Editing a minibinder against an ANTAR domain-containing protein

The target was an ANTAR domain-containing protein from Bacillales.

Target sequence: MTTRSATSSEPSLALRTEDTQGKECLPDEILKDLGFRIYTSSNMKEISFIIPKIDAVLLSVGPEQVTDWRIRLLAQRSLPIFWWCDKQTFPSNECKMDGGIDGLIGPTMSPLEIHCALILGVNHYFQRTEWHQEREQLLSKLEERKWVDQAKRILCEIKGISEAESYDFLRKQAMNERKRMVDVATSIVKVYQILQDQNKGGRKR

Starting binder: DRIYFFSASEAVKIARDMIKKDPGNPNAETMKRLIKRIEGTDDEDEKTQLFFQLALVMYFFRASLQ

Predicted starting complex, target first:
């Protein structure tokens, strides 16, 4: 097979009839007939130039190669990823599909079925990227709370003050130092840990 | 192994040509509204979703020419 630089094919507006829906069609023919411009490449240098221009990817690979390709492509840009599922590539037994695939299309699907699958897959892609962002924000807030809670416990122990007083101490210290409360809390916890380690390891040189 | 990268970025141009050739098509107004939304947004995620919706309406547009 000739390995070419990235190739582009012009969109086509060929309307498929129902009498052609059962024929095995190549993925590029199907996408072209739906009105998409198509690029193909297996060279990562070429792919890096294609990636900014596209809206989605269709993987026509064996199921065992899906995860590797997904990871490599998404390292360059976050994109909707679809898998081309035909009889020869579909896993027949105990196959675990990559959960990062946004949808499946195949040669026996009608044009309407393919359009619907693409729309739903793109919607799934945006939903999961939104969920990821929200999860990261929540995890960051939980981590900050952990540090503040630890610092409050240390302050209560060391200074003999109430929880409310320890919180006020952290807040005032953060204002005075022009830092976030989590930054002050982290410093307190780390200094306390150093002092505890010195007590444990004071005789070890 | 074959990796297909696809783009609907030419869909607006194609859709405009289709409307010009058949302005009375039942789907023409829906296509005009989608084109207006695509051109009026600077949100790349919304634009991508609208491109795929436009492709579907273009399919129905072609089917109504039968």
């Amino acid at each position: 097979m000739t390995t070419r630089s990235a190739t582009s094919s012009e969109p086509s507006l060929a309307l498929r009839t129902e009498d052609t829906q059962g024929k095995e069609c190549l993925p590029d023919e199907i996408l072209k007939d739906l009105g998409f411009r198509i690029y193909t490449s297996s060279n990562m240098k070429e792919i890096s130039f294609i990636i900014p221009k596209i809206d989605a990817v269709l993987l026509s690979v064996g199921p065992e190669q899906v995860t590797d390709w997904r990871i490599r492509l998404l390292a360059q840009r976050s994109l909707p990823i679809f898998w081309w599922c035909d009889k020869q590539t579909f896993p027949s037994n105990e196959c675990k599909m990559d959960g990062g695939i946004d949808g499946l299309i195949g040669p026996t699907m009608s044009p309407l079925e393919i359009h619907c699958a693409l729309i739903l897959g793109v919607n799934h892609y945006f939903q999961r990227t939104e969920w990821h962002q929200e999860r990261e924000q929540l995890l960051s807030k939980l981590e900050e709370r952990k540090w503040v809670d630890q610092a409050k416990r240390i302050l209560c122990e060391i200074k003999g003050i109430s929880e409310a007083e320890s919180y006020d101490f952290l807040r005032k210290q953060a204002m005075n130092e022009r830092k976030r409360m989590v930054d002050v809390a982290t410093s307190i916890v780390k200094v306390y840990q150093i002092l505890q380690d010195q007590n444990k390891g004071g005789r070890k040189r | 192994d074959r990796i297909y990268f696809f783009s609907a970025s030419e869909a607006v141009k194609i859709a405009r040509d289709m409307i010009k050739k058949d302005p009375g098509n039942p789907n023409a107004e829906t296509m005009k509204r989608l084109i207006k939304r695509i051109e009026g947004t600077d949100d790349e995620d919304e634009k991508t979703q609208l491109f795929f919706q436009l492709a579907l309406v273009m399919y129905f547009f072609r089917a109504s020419l039968q």

All structures and changes in binding described here were predicted, not measured.

The first candidate, Q53F+Y59I+Q66L, was predicted to reduce binding greatly relative to the starting parent sequence. The binder's Tyr59, in helix 3, had rested against target Leu15, Pro111, Leu112 and His115, whereas both glutamines only grazed the target. The candidate could not be placed reliably, so loss of the aromatic ring was a plausible but unproven cause.

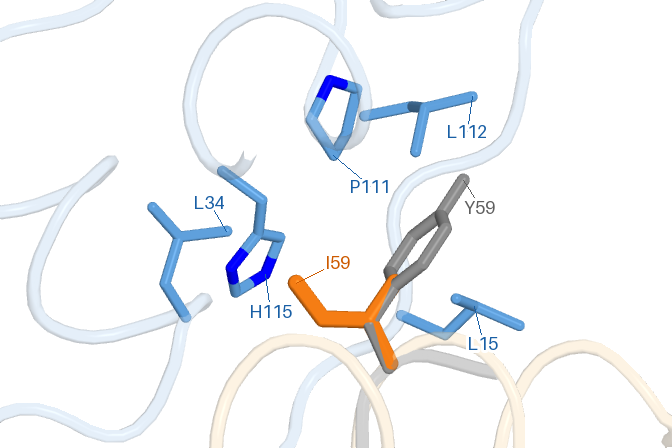
Y59I laid onto the parent's pose near target Leu15, Pro111, Leu112 and His115, with the old side chain gray, the new one orange and target residues blue. These views use one predicted model apiece and draw its polar contacts as dashes; only those that persist from model to model count as bonds in the text.

With Q53R, modelled engagement with the target faded. The binder's Gln53 had only brushed target Ile119, and arginine found no lasting partner. These contacts did not explain the decline.

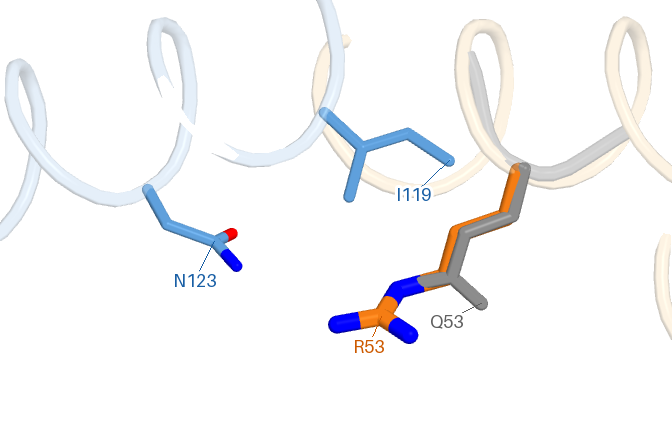
Q53R beside target Ile119 and Asn123.

Introducing F5Y+M18Y+L56M was expected to weaken binding sharply. The binder's Phe5, on its strand, had sat among target Tyr39, Ile47, Ile50, Ile54, Val57 and Leu73. Tyrosine gained a hydrogen bond to the backbone of target Ser41 but lost Leu73, suggesting that a hydroxyl suited this greasy pocket poorly. The binder's helix 1 also lost target Leu13 at the edited position 18, while Met56 kept leucine's partners, so no single edit could be blamed.

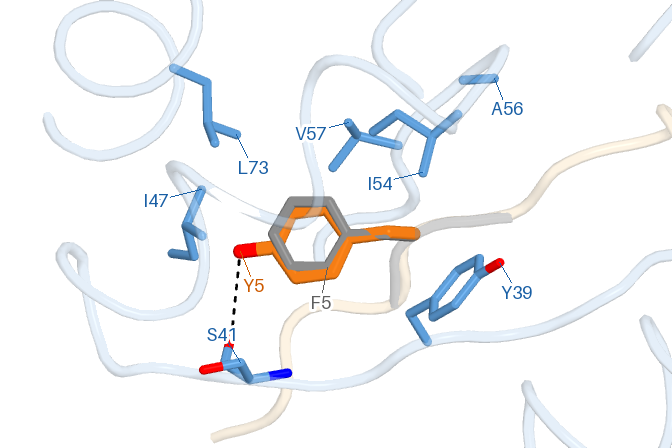
F5Y among target Tyr39, Ser41, Ile47, Ile54, Val57 and Leu73.

The computed effect of S7Y+F51R+L56T was a large reduction in binding. On the binder's strand, Ser7 had hydrogen-bonded to target Asp55 and the backbone of Lys53; tyrosine instead leaned on Arg37 and Lys53. In helix 3, the binder's Arg51 formed a salt bridge with target Asp55, and its Thr56 kept target Ile119 but lost His115. The new charge pair evidently could not offset the combined costs.

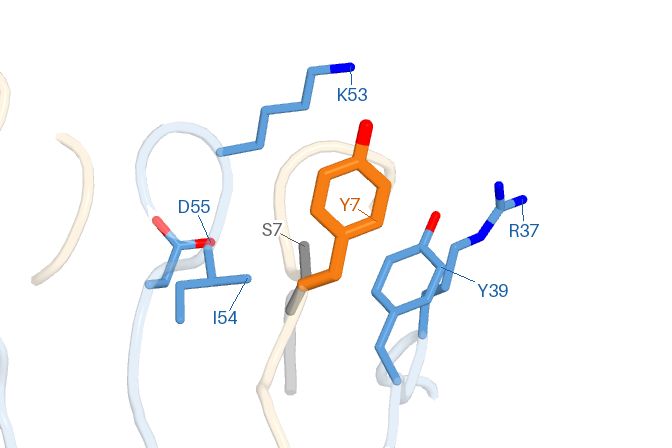
S7Y near target Arg37, Lys53 and Asp55.

The F5L candidate's predicted engagement diminished. Leucine preserved the backbone hydrogen bond to target Tyr39 and most of the pocket contacts, but no longer reached target Leu73. The longer phenyl ring probably filled this hydrophobic hollow more completely.

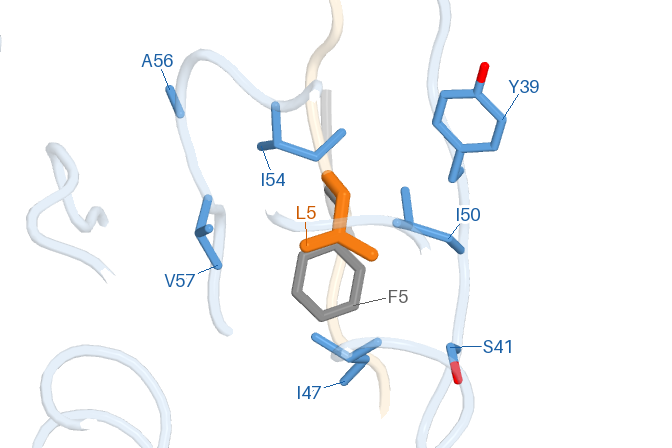
F5L among target Tyr39, Ile47, Ile50, Ile54 and Val57.

When D45S was introduced, computed binding weakened. Aspartate and serine at this helix 3 position both lay against target Phe126, so the local contacts offered no explanation. Farther away, binder Tyr4 lost target Ile38, and binder Ile14 lost target Pro11 and Leu13.

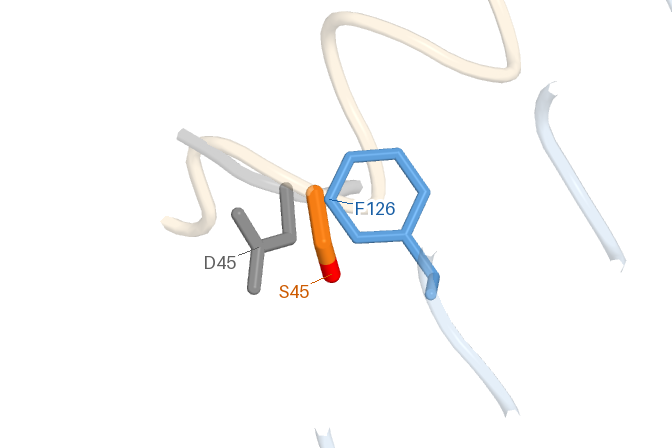
D45S beside target Phe126.

S7I did essentially nothing to predicted binding and was not retained. Isoleucine kept the backbone pairing with target Arg37 and exchanged serine's other hydrogen bonds for packing against target Arg37, Tyr39 and Ile54. A branched side chain well suited to strands may have repaid the lost polar contacts.

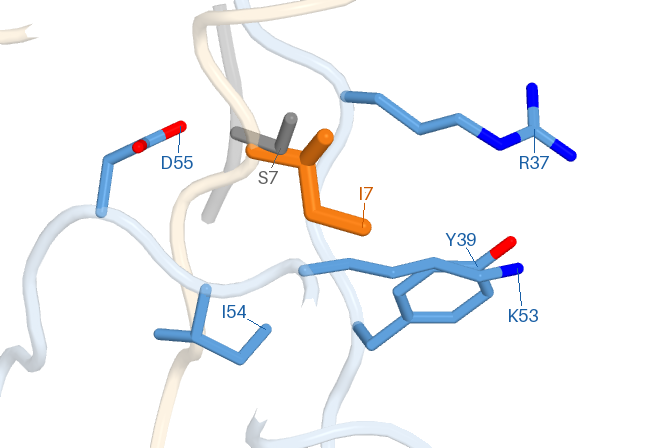
S7I near target Arg37, Tyr39, Ile54 and Asp55.

With L56A, modelled engagement intensified, and this candidate became the parent sequence. The binder's Leu56, in helix 3, had touched target His115 and Ile119. Alanine touched only His115, while the neighbouring binder Ala55 gained contact with target Phe36. A small, helix-favoring residue may have let the helix settle more comfortably against the target, even though that residue itself touched less.

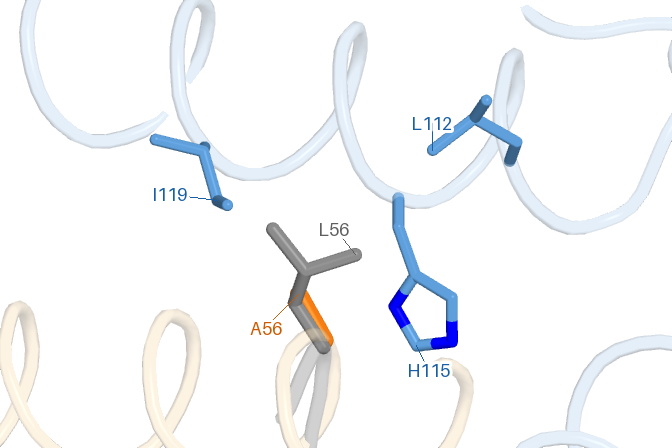
L56A facing target Leu112, His115 and Ile119.

Adding T48V to the new parent sequence was expected to weaken binding. Both side chains met target Phe126 from helix 3. Valine resembles threonine in shape but lacks its hydroxyl, which may have been preferable near target Asp55. The binder's helix 1 also lost contacts with target Pro11 and Leu13.

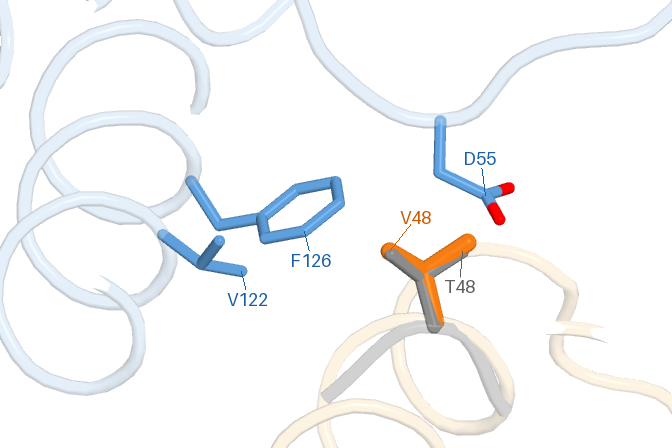
T48V near target Asp55, Val122 and Phe126.

The predicted effect of A8Q+M18S+A55T was to reduce binding. In the binder, loop residue Gln8 kept alanine's contacts, Ser18 let go of target Leu13, and Thr55 reached target Gly35 as well as Phe36. The hydrogen bond from binder Ser7 to target Asp55 also disappeared. The losses may have outweighed the added packing, but the edits' separate roles were unresolved.

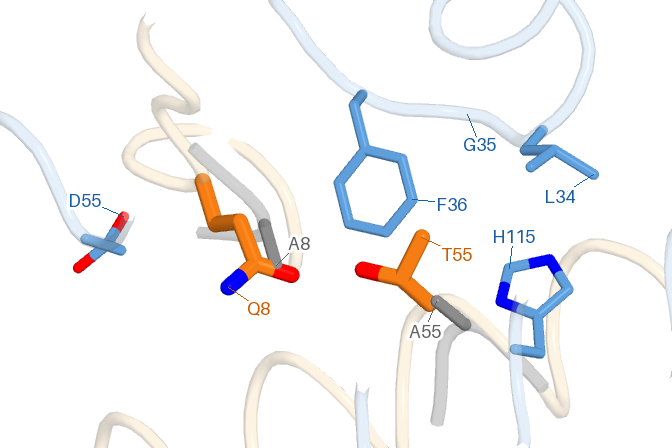
A55T and A8Q near target Gly35, Phe36 and Asp55.

The I14Q+A55L+M58N candidate's computed engagement strengthened, and it became the parent sequence. In helix 1, the binder's Ile14 had lain against target Pro11 and Leu13; glutamine instead hydrogen-bonded to the backbone of target Gly35. Binder Leu55 covered target Gly35 in addition to Phe36, while binder Asn58 gave up methionine's contact with target Leu13. Together, the edits appeared to trade contacts near the target's N terminus for a better hold on its Gly35–Phe36 loop, although none could be credited alone.

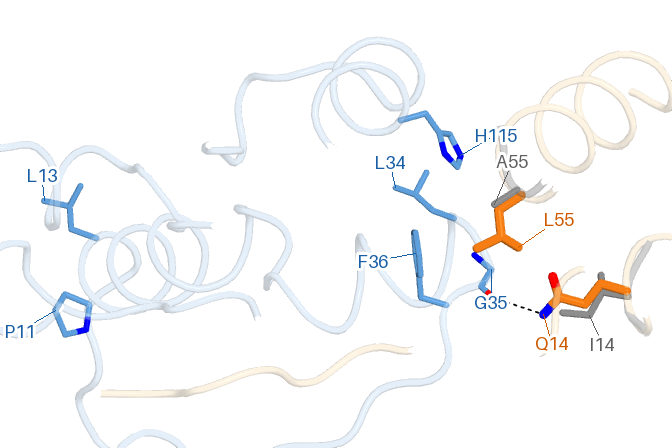
A55L and I14Q near target Pro11, Leu13, Gly35 and Phe36.

When Q49R was introduced, predicted binding stayed about the same, and the parent sequence stood. Glutamine and arginine both rested on target Phe126 from helix 3. Either could presumably offer its methylene groups to the ring, and the added charge formed no salt bridge with the target.

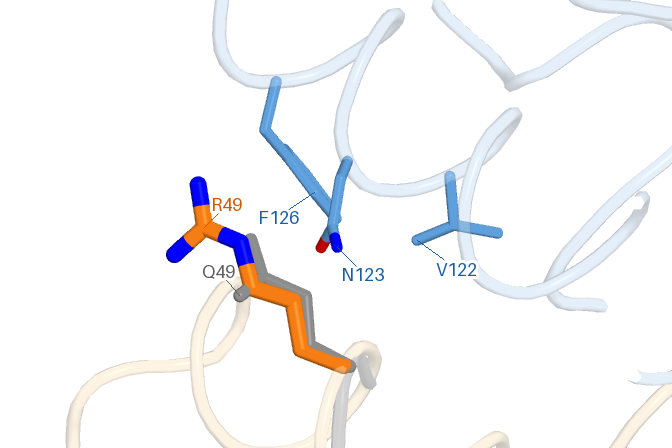
Q49R near target Val122, Asn123 and Phe126.

I3V had essentially no effect on computed binding and was not carried forward. Valine maintained the strand's packing against target Leu59 and Trp69, although a backbone hydrogen bond to target Thr40 was lost. A slightly shorter branched hydrophobe seemed sufficient here.

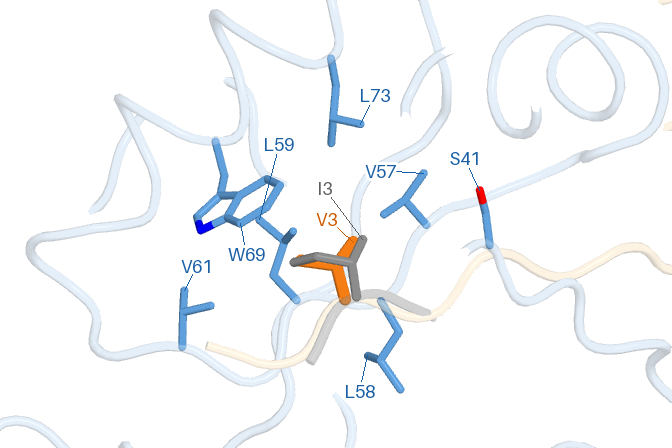
I3V beside target Leu59 and Trp69.

With I3V+F5L+Q14L, modelled engagement remained steady, leaving the parent sequence unchanged. Binder Leu5 lost target Ile50 and Leu73, and binder Leu14 replaced the hydrogen bond to target Gly35 with packing. Binder Val3 traded its bond to target Thr40 for backbone pairing with Ser41 and also reached Ile47. Since F5L alone had been unfavorable, the accompanying edits or the newer parent sequence may have compensated.

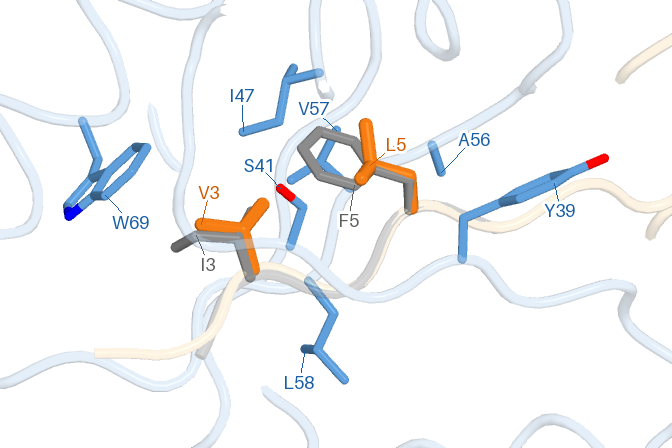
F5L and I3V among target Tyr39, Ser41, Ile47, Val57 and Trp69.

Introducing I3A+A8Y+A56L was predicted to weaken binding. Binder Ala3 still touched target Trp69 but lost Leu59, while binder Tyr8 added packing against target Asp55. The restored binder Leu56 met target His115, as alanine had, and other helix 3 residues lost contacts with target Asp55 and Phe126. This fitted the earlier preference for alanine at position 56, though either other edit could have contributed.

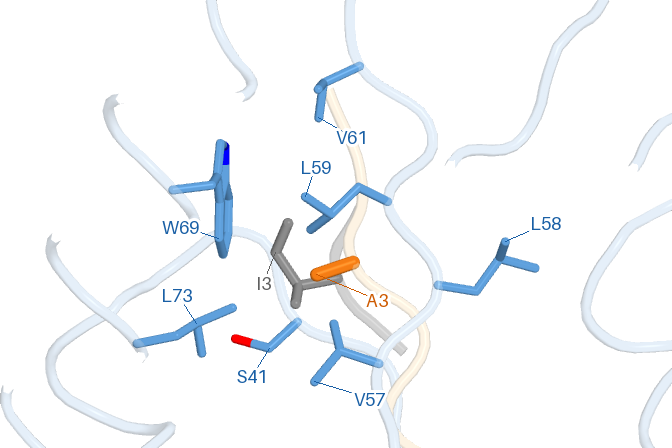
I3A near target Ser41, Leu59 and Trp69.

The expected effect of Y4F+F5V+E10Y was reduced binding. Binder Phe4 added contacts with target Ile38, Thr40 and Leu58, but binder Val5 fell short of target Ile47 and Leu73. In helix 1, the salt bridge from binder Glu10 to target Arg37 gave way to a hydrogen bond from tyrosine. An underfilled pocket and a lost charge pair were both plausible causes.

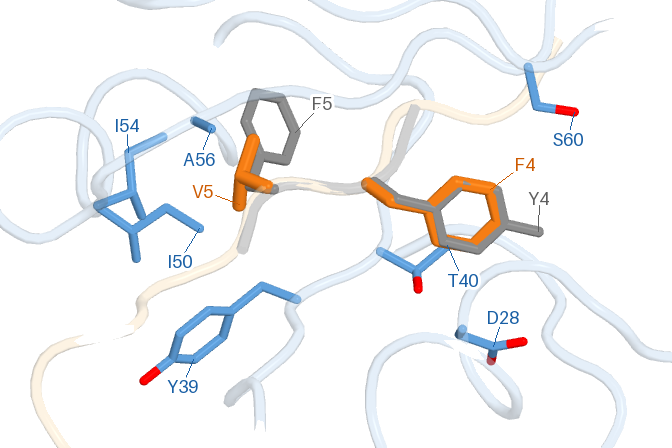
F5V and Y4F near target Asp28, Tyr39, Thr40, Ile50 and Ile54.

With D45S, now made in the current parent sequence, predicted engagement held steady, and the edit was not kept. Serine again lay against target Phe126, as aspartate did. The same edit had been unfavorable earlier, so its effect apparently depended on the surrounding sequence in a way this contact did not reveal.

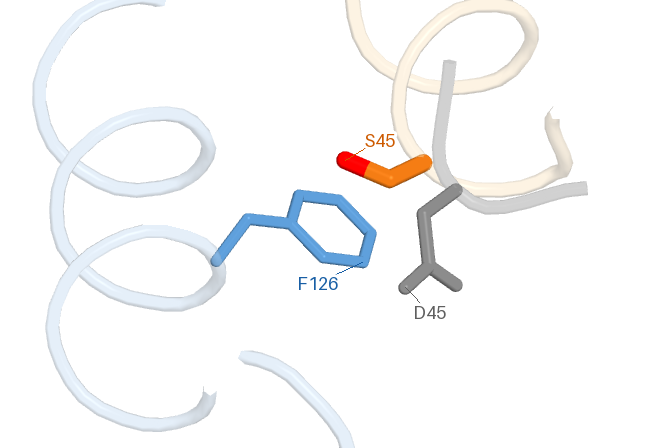
D45S next to target Phe126.

The best design overall carried I14Q+A55L+L56A+M58N. It was predicted to bind far better than the starting binder, with a confidently modelled interface.

Final binder: DRIYFFSASEAVKQARDMIKKDPGNPNAETMKRLIKRIEGTDDEDEKTQLFFQLLAVNYFFRASLQ

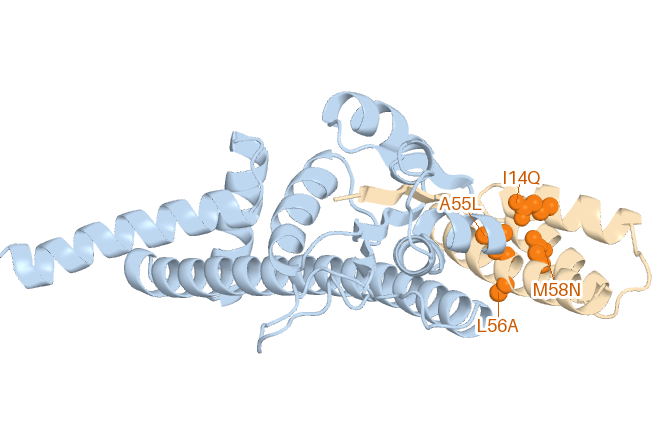
The whole final complex, with the target pale blue, the binder pale orange and side chains that differ from the start as orange spheres.

The predictions favored a binder whose strand paired with the target's backbone and supplied hydrophobic side chains. Phenylalanine was preferred at binder position 5, where it reached target Leu73, and either isoleucine or valine served at position 3 against target Leu59 and Trp69. Binder position 7 accepted serine or isoleucine, and Glu10 supplied a charge partner for target Arg37. The binder's Phe6 and Phe52 both packed against target Phe36 and Leu118, though neither was tested by an edit.

Along the binder's helices, the predictions favored a small alanine at 56 facing target His115, threonine over valine at 48, and the combination of Gln14, Leu55 and Asn58, in which the first two held the target's Gly35–Phe36 loop. They argued against leucine at binder position 56 and generally against shrinking Phe5. Less certainly, because the evidence came from combined edits, they also discouraged tyrosine at 5 or 7, alanine at 3, and replacing the binder's Glu10 or Tyr59.